# Antibody Fv mutations against a DUF1684 domain-containing protein

Target sequence, from a Sphingobacteriaceae DUF1684 domain-containing protein (possibly one domain of it): MKIFTFLLLLISMNSFAQSYAEQIAKHREAYMQDFIKDERAPLKKSDLQNLHFYDADSTYKIFATIALLKNEKVFKMPAFNGSSSDYYRYAHVNFVLDEKKIQMTLYRSVALSNNPLYKDHLFLPFTDETNNKETYGGGRYIDLDAKEIVDNHIEIDFNKAYNPYCAFSEGYRCPVPPEENDLQLAIKAGEKLYTGKKKHQK

Starting Fv, heavy and light variable domains: VH: EVQLLESGGGLVQPGGSLRLSCAASGFTFSKSLMMWVRQAPGKGLEWVSSIFDDGSSTFYADTVKGRFTISRDNSKNTLYLQMNSLRAEDTAVYYCARFTKSVRILFPYWGQGTLVTVSS VL: QSALTQPASVSGSPGQSITISCTGTSSVNLGNLLVSWYQQHPGKAPKLMIYDDMLRSSGVSNRFSGSKSGNTASLTISGLQAEDEADYYCSSLTIDARLVFGTGTKVTVL

Predicted structure:
Amino acid sequence: MKIFTFLLLLISMNSFAQSYAEQIAKHREAYMQDFIKDERAPLKKSDLQNLHFYDADSTYKIFATIALLKNEKVFKMPAFNGSSSDYYRYAHVNFVLDEKKIQMTLYRSVALSNNPLYKDHLFLPFTDETNNKETYGGGRYIDLDAKEIVDNHIEIDFNKAYNPYCAFSEGYRCPVPPEENDLQLAIKAGEKLYTGKKKHQK
Amino acid sequence: EVQLLESGGGLVQPGGSLRLSCAASGFTFSKSLMMWVRQAPGKGLEWVSSIFDDGSSTFYADTVKGRFTISRDNSKNTLYLQMNSLRAEDTAVYYCARFTKSVRILFPYWGQGTLVTVSS
Amino acid sequence: QSALTQPASVSGSPGQSITISCTGTSSVNLGNLLVSWYQQHPGKAPKLMIYDDMLRSSGVSNRFSGSKSGNTASLTISGLQAEDEADYYCSSLTIDARLVFGTGTKVTVL
């Protein structure tokens, strides 16, 4: 009786211990599968071995306060290919990481906000002190959904930060992270520098 | 590799019915907005109907509303178009098209089409 | 339900550049949407050439370029070649899940 009950508790505790690392592994597997499934994607199956990630680290899973902005004007967000597209500032998020108070801005694309599949999409482009060292020099992105906002809070998980497709290939319109989202610390979470050969579009 | 394979086209008399199918593979069908688009001989492309990923929301062009029904079976990765009360002007090649929520930018892919001919 | 206006035809000689316009309506403002362009040869399914206003689909020649200003999108074909003779359609997806097409433009290579 007691031995049987003790074994059930051990199984339950072990399941909790693996939950976050398994969640990040599933997220990364889905991310890598998108390169195979998406005809627009820049990488093939043989290139996926050149994708690298920091180990999952729950200290970079942030519960941030969010303040929605009012009366923000549409502006031209520049892209690395020299084009631009219309965005507006949607919200500020505030949190503490490594004893530093950090504010970041969430953006909405005008075009995506008018798309039935992306109407709630929020865009979090950023740069940090890892860029051009362990991570892509053009910065990284996080995608969020407005439905994730609960009681003036939103979860920002830097373990889900990913490289723009411009890290892998020419031929994409990749927004340049604005200076207001240049973080004065090293975010050692999420996708690392791609080690394969960058592809060129003729 | 994304594949969309339409079937079920053929010759039918006015007032008749036909059911089109589109077998999908190579993408997450259950997370994709799906559509039927048609093209009458010598004419341009015309949107016919759309269905959301969970099947709960459907939309129809005015020219087919009340006669056509779009549906999907996510367990079989299959899109359907039930066409009733067919008219001569419904004669067209019918294309299955997909859009997906998993991409930041929609990248539409088209099937090869299935011909529906409505004539006596 | 047609919403986007294109010229019925455009022609050019080999090596020239041509431009196809695509204009939205009062209710379908292309400035707030993403525009795609399709090429269709006779008897073939449409082929995606340009998406996201200006990005070329995989395998599409850099002779094809897209742009957008206000409610008007444009497809430019430089160095016109015989195989470019086809019908061309612009398209956009609206918030109510309608795929709106242009009226189509027949390109003739003289």
């Amino acid at each position: 009786m007691k031995i049987f009950t003790f074994l059930l508790l051990l199984i339950s505790m072990n399941s909790f211990a693996q939950s976050y690392a398994e969640q990040i592994a599933k997220h990364r597997e889905a991310y890598m599968q998108d390169f195979i499934k998406d005809e627009r994607a820049p990488l093939k199956k043989s290139d996926l071995q050149n994708l690298h990630f920091y180990d999952a680290d729950s200290t970079y899973k942030i519960f941030a306060t969010i303040a929605l902005l009012k009366n923000e004007k549409v502006f031209k967000m520049p892209a690395f290919n020299g084009s631009s597209s219309d965005y507006y500032r949607y919200a500020h998020v505030n949190f503490v990481l490594d004893e530093k108070k950090i504010q970041m801005t969430l953006y909405r694309s005008v075009a995506l906000s008018n798309n039935p599949l992306y109407k709630d999409h929020l865009f979090l482009p950023f740069t940090d002190e890892t860029n051009n060292k362990e991570t892509y020099g053009g910065g990284r992105y996080i995608d969020l959904d407005a439905k994730e906002i609960v009681d003036n809070h939103i979860e920002i998980d830097f373990n889900k930060a990913y490289n723009p497709y411009c890290a892998f290939s020419e031929g994409y319109r990749c927004p340049v992270p604005p200076e207001e989202n240049d973080l004065q610390l090293a975010i050692k979470a999420g996708e690392k520098l791609y080690t394969g050969k960058k592809k060129h579009q003729k | 590799e994304v594949q969309l394979l339409e079937s079920g086209g053929g010759l039918v008399q006015p007032g008749g019915s036909l059911r089109l199918s589109c077998a999908a593979s190579g993408f997450t069908f259950s997370k994709s907005l799906m559509m039927w688009v048609r093209q009458a001989p010598g004419k341009g492309l015309e949107w016919v109907s759309s269905i959301f990923d969970d099947g709960s929301s459907t939309f129809y062009a005015d020219t087919v509303k009340g006669r056509f029904t779009i549906s999907r079976d996510n367990s079989k990765n299959t899109l359907y178009l039930q066409m009733n009360s067919l008219r001569a002007e419904d004669t067209a090649v019918y294309y299955c098209a997909r859009f997906t929520k998993s991409v930041r930018i929609l990248f539409p892919y088209w099937g090869q089409g299935t011909l529906v001919t409505v004539s006596s | 339900q047609s919403a986007l206006t294109q010229p019925a035809s455009v022609s050019g000689s080999p090596g020239q550049s041509i431009t196809i316009s695509c204009t939205g309506t009062s209710s379908v403002n292309l400035g707030n949407l993403l525009v795609s362009w399709y090429q269709q040869h006779p008897g073939k399914a449409p082929k995606l050439m340009i998406y996201d206003d200006m990005l070329r689909s995989s395998g599409v020649s850099n002779r094809f370029s897209g742009s957008k200003s206000g409610n008007t999108a444009s497809l430019t074909i430089s160095g016109l070649q015989a195989e470019d003779e086809a019908d061309y359609y612009c398209s956009s997806l609206t918030i109510d899940a309608r795929l709106v097409f242009g009226t189509g433009t027949k390109v003739t290579v003289l």

Residues are numbered sequentially along each chain, not by an antibody scheme. Binder residues are marked heavy or light, and all others belong to the target. Structures were modelled and the effect of each mutation was judged from the predicted interface, so nothing here was measured.

## The site

The starting Fv covered several target loops and a short helix. CDR-L1, CDR-L3 and parts of the heavy chain met the helix from Val110 to Asn114 and the following loop, which carries Pro116, Leu117 and Tyr118. CDR-H3 also lay against Glu39, Arg40 and Tyr162, while CDR-L2 reached Tyr172, Arg173 and Gln201.

Each candidate carried one mutation and was compared with the working design, the best sequence up to that point.

## Light L34V

Predicted affinity decreased sharply with light L34V. In CDR-L1, light Leu34 had packed against Ala111 in the target helix, whereas the valine candidate could not be placed on the target with confidence. Valine is also hydrophobic, but it is shorter and branches next to the backbone, so it may have lacked the reach to meet so small a partner.

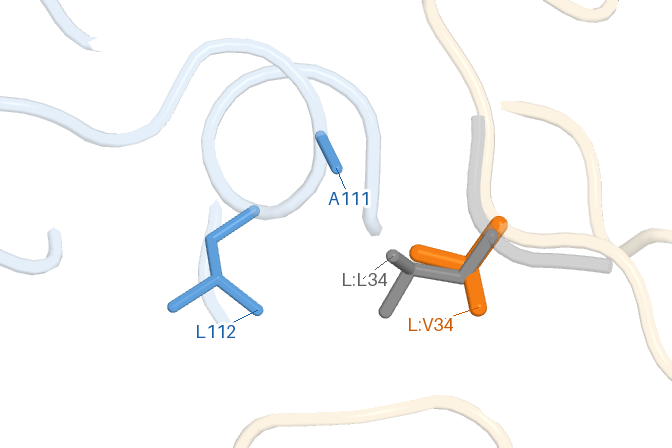
Light L34V beside Ala111 and Leu112, with the old side chain in gray, the new one in orange and target residues in blue. The close-ups each come from a single predicted structure, whose polar contacts are dashed; the text goes by what most predictions agree on, which may be fewer bonds.

## Heavy R104F

Heavy R104F, in CDR-H3, was predicted to destabilize the complex. The arginine had packed on Tyr162, although it also sat near the like charge of Arg40. Phenylalanine removed that possible repulsion, but lost the Tyr162 contact and only grazed Leu112. A long, flexible side chain apparently suited this spot better than a rigid ring, so heavy Arg104 stayed.

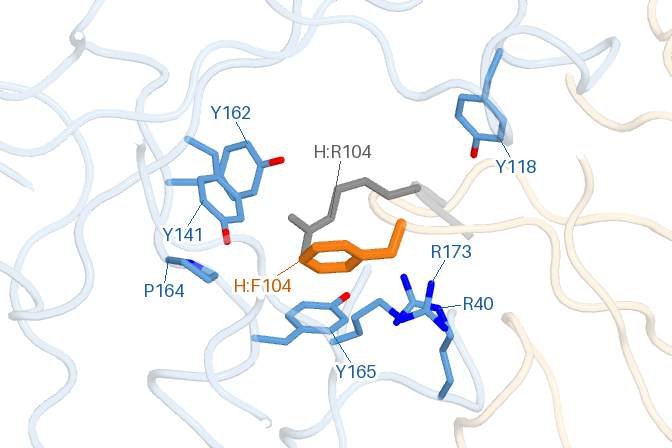
Heavy R104F among target residues including Arg40, Tyr118, Tyr162 and Tyr165.

## Light L55Q

Computed binding went down steeply with light L55Q. This CDR-L2 leucine had rested on Tyr172 and Arg173. Glutamine still touched Tyr172 and formed hydrogen bonds to the backbone of Gly171 and Arg173.

Elsewhere, heavy Phe107 and heavy Tyr109 gained contacts around Asp38 and Arg40, but heavy Ile105 left Arg40 and light Asp53 lost its salt bridge to Arg173. The new hydrogen bonds probably did not repay the cost of taking an amide out of water and giving up nonpolar packing.

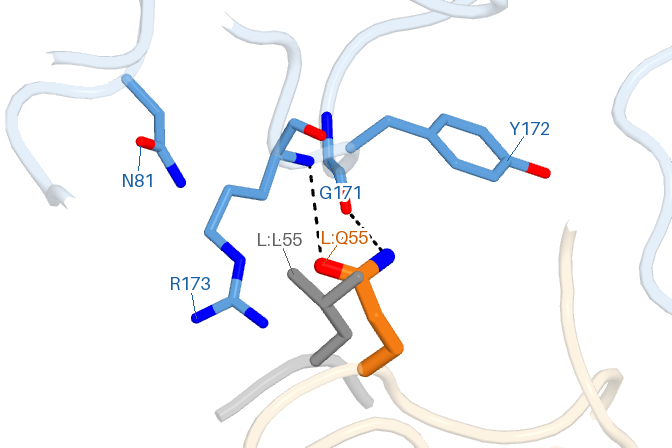
Light L55Q with Asn81, Gly171, Tyr172 and Arg173.

## Light L33M

Light L33M left predicted binding essentially unchanged. The CDR-L1 leucine had packed on Asn114, while methionine only brushed Ala111. Meanwhile, heavy Lys101 came to pack on Leu117 and light Ser57 hydrogen-bonded to Arg40. Either these gains offset the loss or the original contact mattered little. The working design kept its leucine.

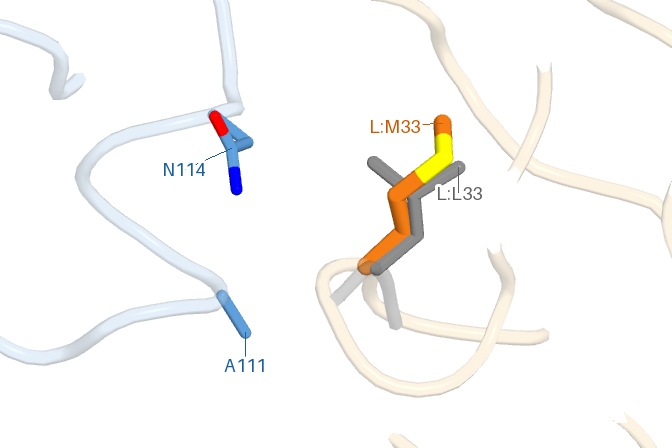
Light L33M near Ala111 and Asn114.

## Light L93D

Light L93D was expected to reduce affinity greatly. Leucine at this CDR-L3 position had packed against Pro116, and with aspartate no reliable binding pose emerged. A proline ring offers a nonpolar surface and no hydrogen-bond donor, so a short carboxylate would probably lose the packing and find nothing to replace its water.

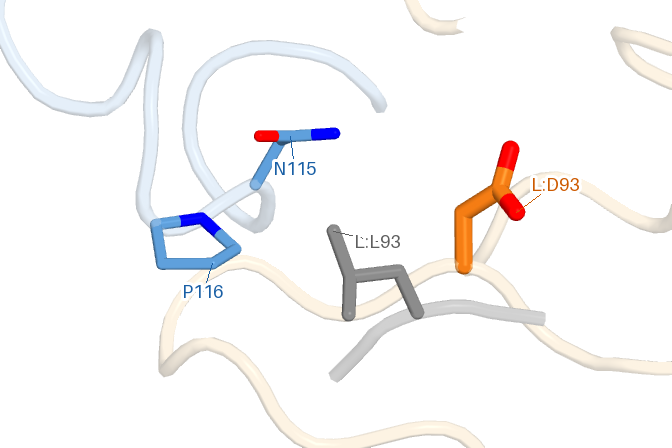
Light L93D laid onto the earlier design's pose, beside Asn115 and Pro116.

## Heavy F107K

With heavy F107K, predicted binding was much weaker. The CDR-H3 phenylalanine had packed against Arg40, and the lysine candidate had no dependable modelled position on the target. An aromatic ring can lie favorably along an arginine side chain. Lysine removed that surface and likely brought a second positive charge close to Arg40.

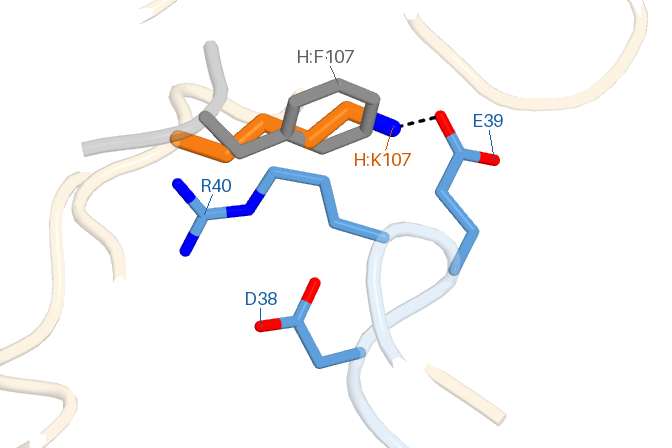
Heavy F107K next to Asp38, Glu39 and Arg40.

## Light A97G

Light A97G was predicted to destabilize the complex severely. Light Ala97, in CDR-L3, had been another partner of Pro116, and the glycine candidate's placement was uncertain. Although only a methyl group was removed, it may have completed the nonpolar surface around the proline. Glycine could also have made the loop too flexible.

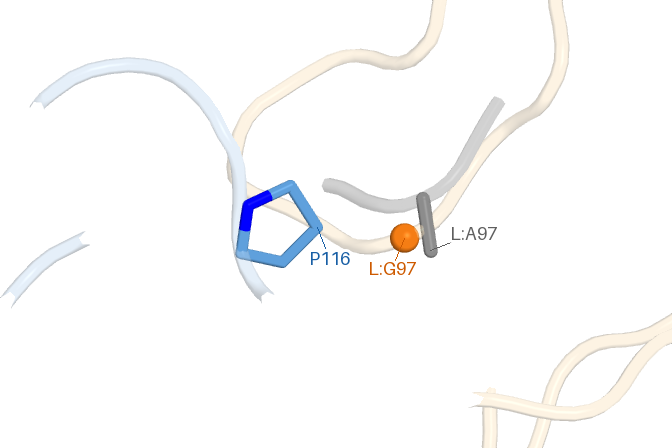
Light A97G beside Pro116.

## Light R56P

Predicted affinity decreased with light R56P. The CDR-L2 arginine had hydrogen-bonded to Gln201, whereas proline made no lasting contact with the target. Losing that bond is one plausible cause. Proline also lacks a backbone NH and restricts the backbone, which may have disturbed the loop. Light Arg56 was retained.

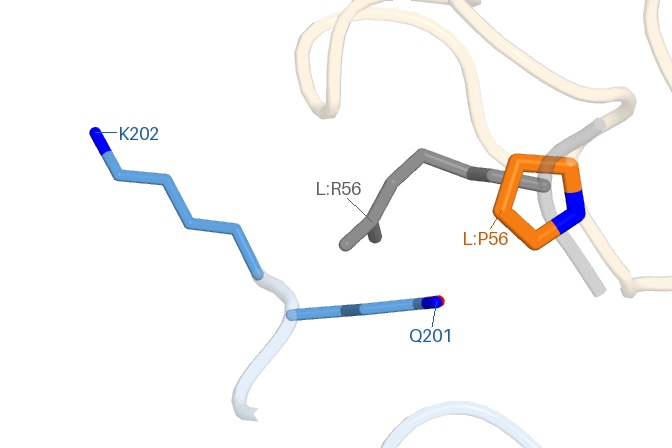
Light R56P near Gln201 and Lys202.

## Heavy I105N

Heavy I105N was expected to enhance affinity, and it entered the working design. Both isoleucine and asparagine packed on Arg40 from this CDR-H3 position. Some contacts elsewhere disappeared: heavy Tyr109 with Glu39, and both light Asp53's salt bridge and light Met54's packing with Arg173.

These contacts do not account for the gain. A small amide may simply have been more comfortable than a hydrocarbon beside the charged Asp38 to Arg40 loop.

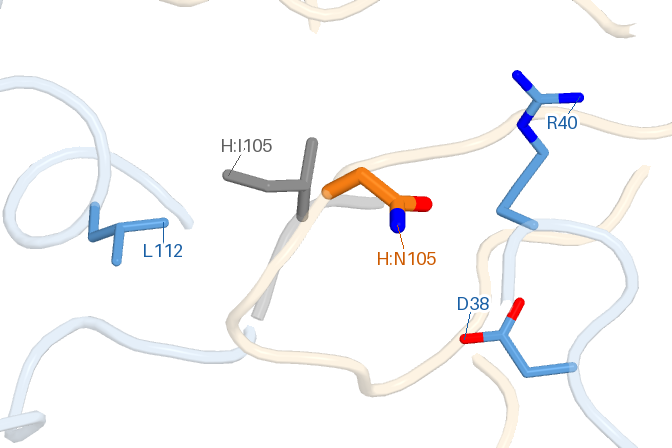
Heavy I105N with Asp38, Arg40 and Leu112.

## Heavy F52L

Computed binding held about level after heavy F52L. In the working design, this CDR-H2 phenylalanine packed on Pro116. Leucine made no consistent target contact, while light Met54 regained its packing on Arg173. The ring therefore seemed less important to the proline patch than the CDR-L3 residues, but the mutation offered no advantage and was not kept.

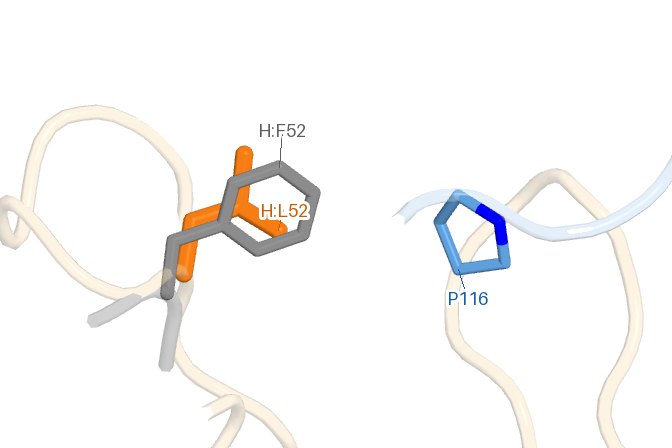
Heavy F52L beside Pro116.

## Light L93N

Light L93N caused a large decrease in predicted affinity. As with aspartate, replacing the leucine that packed on Pro116 left no trustworthy model of the complex. Asparagine is neutral, so negative charge alone could not explain both results. The likelier common cause was a shorter, polar side chain where the proline needed a hydrophobic one.

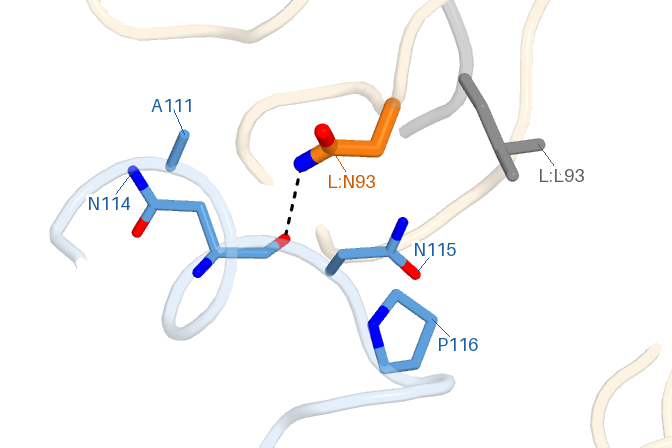
Light L93N with Ala111, Asn114, Asn115 and Pro116.

## Heavy K101N

Predicted binding was stronger with heavy K101N, which joined I105N in the working design. This CDR-H3 lysine had by then been making only marginal contact with Leu117 and Tyr118. Asparagine formed a hydrogen bond to Tyr118 through its backbone.

Heavy Phe52 and heavy Asp53 gained packing on Leu117, and heavy Thr100 hydrogen-bonded to Asn115. In exchange, heavy Leu106 and light Ile95 lost packing on Asn115, and light Met54 left Ser83. The shorter, uncharged residue may have let the heavy chain settle closer to Leu117 and Tyr118.

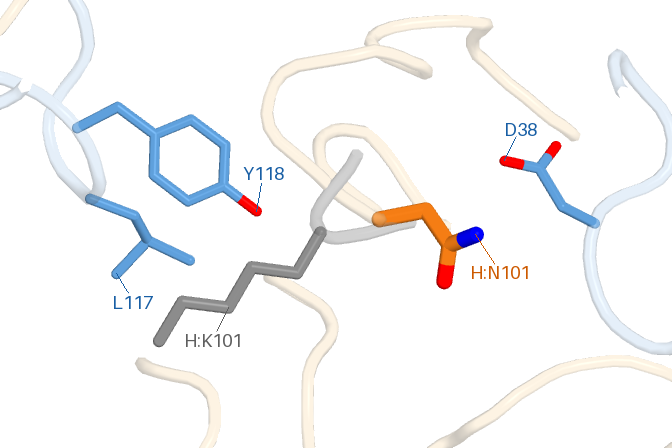
Heavy K101N near Asp38, Leu117 and Tyr118.

## Heavy S102N

Computed binding went up with heavy S102N, and the mutation was carried forward. The CDR-H3 serine had offered a backbone hydrogen bond to Tyr118. Asparagine preserved it and added hydrogen bonds to Asp38 and Tyr165, probably because its amide reaches farther than a serine hydroxyl and can both donate and accept.

Next to it, heavy Val103 gained packing on Leu112 and a backbone hydrogen bond to Tyr118, and heavy Arg104 packed on Tyr31. These gains appear to have outweighed the loss of heavy Arg98's salt bridge to Glu39 and heavy Thr100's contacts with Asn115 and Leu117.

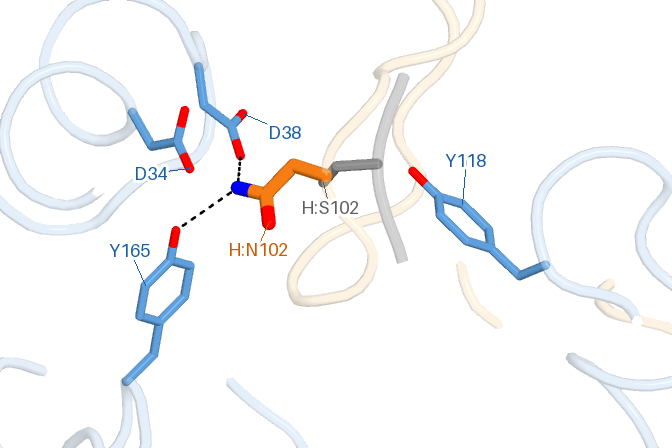
Heavy S102N with Asp34, Asp38, Tyr118 and Tyr165.

## Heavy L33R

Heavy L33R was expected to reduce affinity drastically. The CDR-H1 leucine had packed against Leu117, and the arginine candidate yielded no convincing bound structure. Arginine is longer and charged, so it probably crowded this hydrophobic contact or buried a charge without a partner. Heavy Leu33 remained.

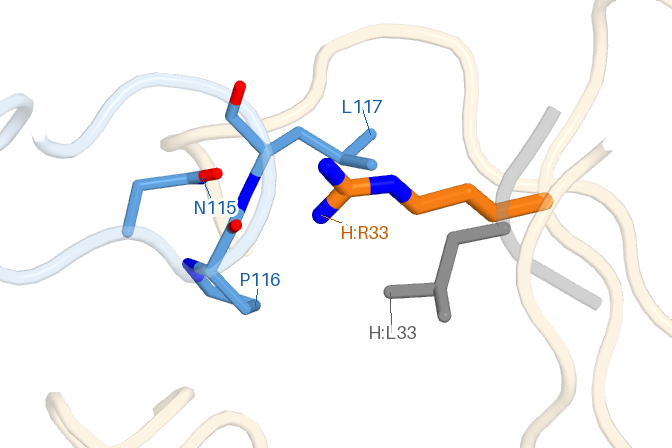
Heavy L33R laid onto the earlier design's pose, beside Asn115, Pro116 and Leu117.

## Light D53E

Predicted binding was weaker with light D53E, which was not adopted. In the working design, this CDR-L2 aspartate scarcely reached Arg173, and the longer glutamate formed a salt bridge with it. The contacts do not explain the decline. Light Asp52 already paired with Arg173, so a second bridge may have added too little to pay for ordering a more flexible side chain.

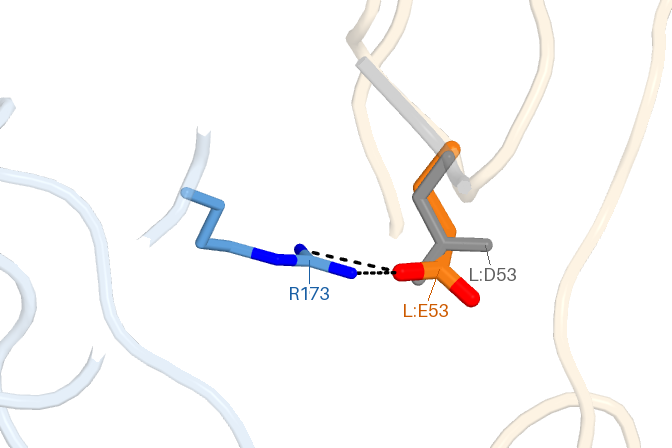
Light D53E beside Arg173.

## The final design

The best design carried heavy K101N, S102N and I105N, all in CDR-H3, with the light chain unchanged. Its predicted binding was much stronger than that of the starting Fv, and its interface was modelled with confidence.

Final sequence: VH: EVQLLESGGGLVQPGGSLRLSCAASGFTFSKSLMMWVRQAPGKGLEWVSSIFDDGSSTFYADTVKGRFTISRDNSKNTLYLQMNSLRAEDTAVYYCARFTNNVRNLFPYWGQGTLVTVSS VL: QSALTQPASVSGSPGQSITISCTGTSSVNLGNLLVSWYQQHPGKAPKLMIYDDMLRSSGVSNRFSGSKSGNTASLTISGLQAEDEADYYCSSLTIDARLVFGTGTKVTVL

Heavy Asn101 hydrogen-bonded to Tyr118, heavy Asn102 to Asp38, Tyr118 and Tyr165, and heavy Asn105 to Asp38 and the backbone of Arg40. Heavy Arg104 formed a salt bridge with Asp34 and packed on Tyr31, Tyr162 and Tyr165.

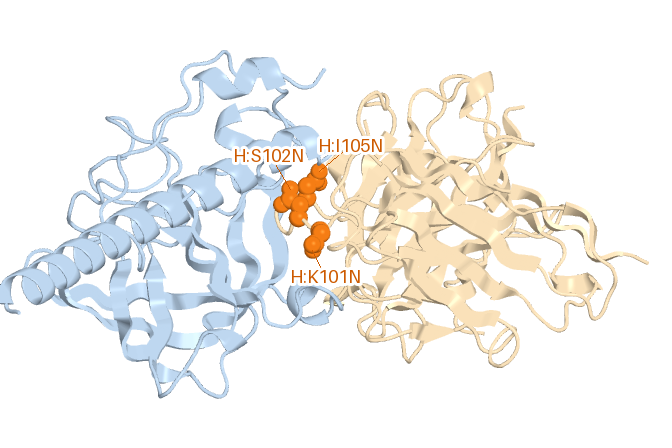
The whole final complex, with the target in pale blue, the binder in pale orange and the side chains that differ from the start as orange spheres.

## What the predictions favor against this target

The predictions favor well-fitted nonpolar side chains over Ala111, Pro116 and Leu117: leucine at light 34, light 93 and heavy 33, and alanine at light 97. They also favor leucine at light 55 against Tyr172, and an aromatic ring at heavy 107 against Arg40.

Around Asp38, Arg40, Tyr118 and Tyr165, they favor compact, neutral hydrogen-bonding groups, with asparagine at heavy 101, 102 and 105. Arginine was preferred to the one alternative tried at heavy 104 and at light 56. Light 33 and heavy 52 each tolerated another hydrophobic residue.

The changes to avoid are those that shorten the key nonpolar contacts or replace them with polar or charged groups. An extra hydrogen bond or salt bridge is not enough to justify a mutation, since light L55Q and light D53E made such bonds and still lowered predicted affinity.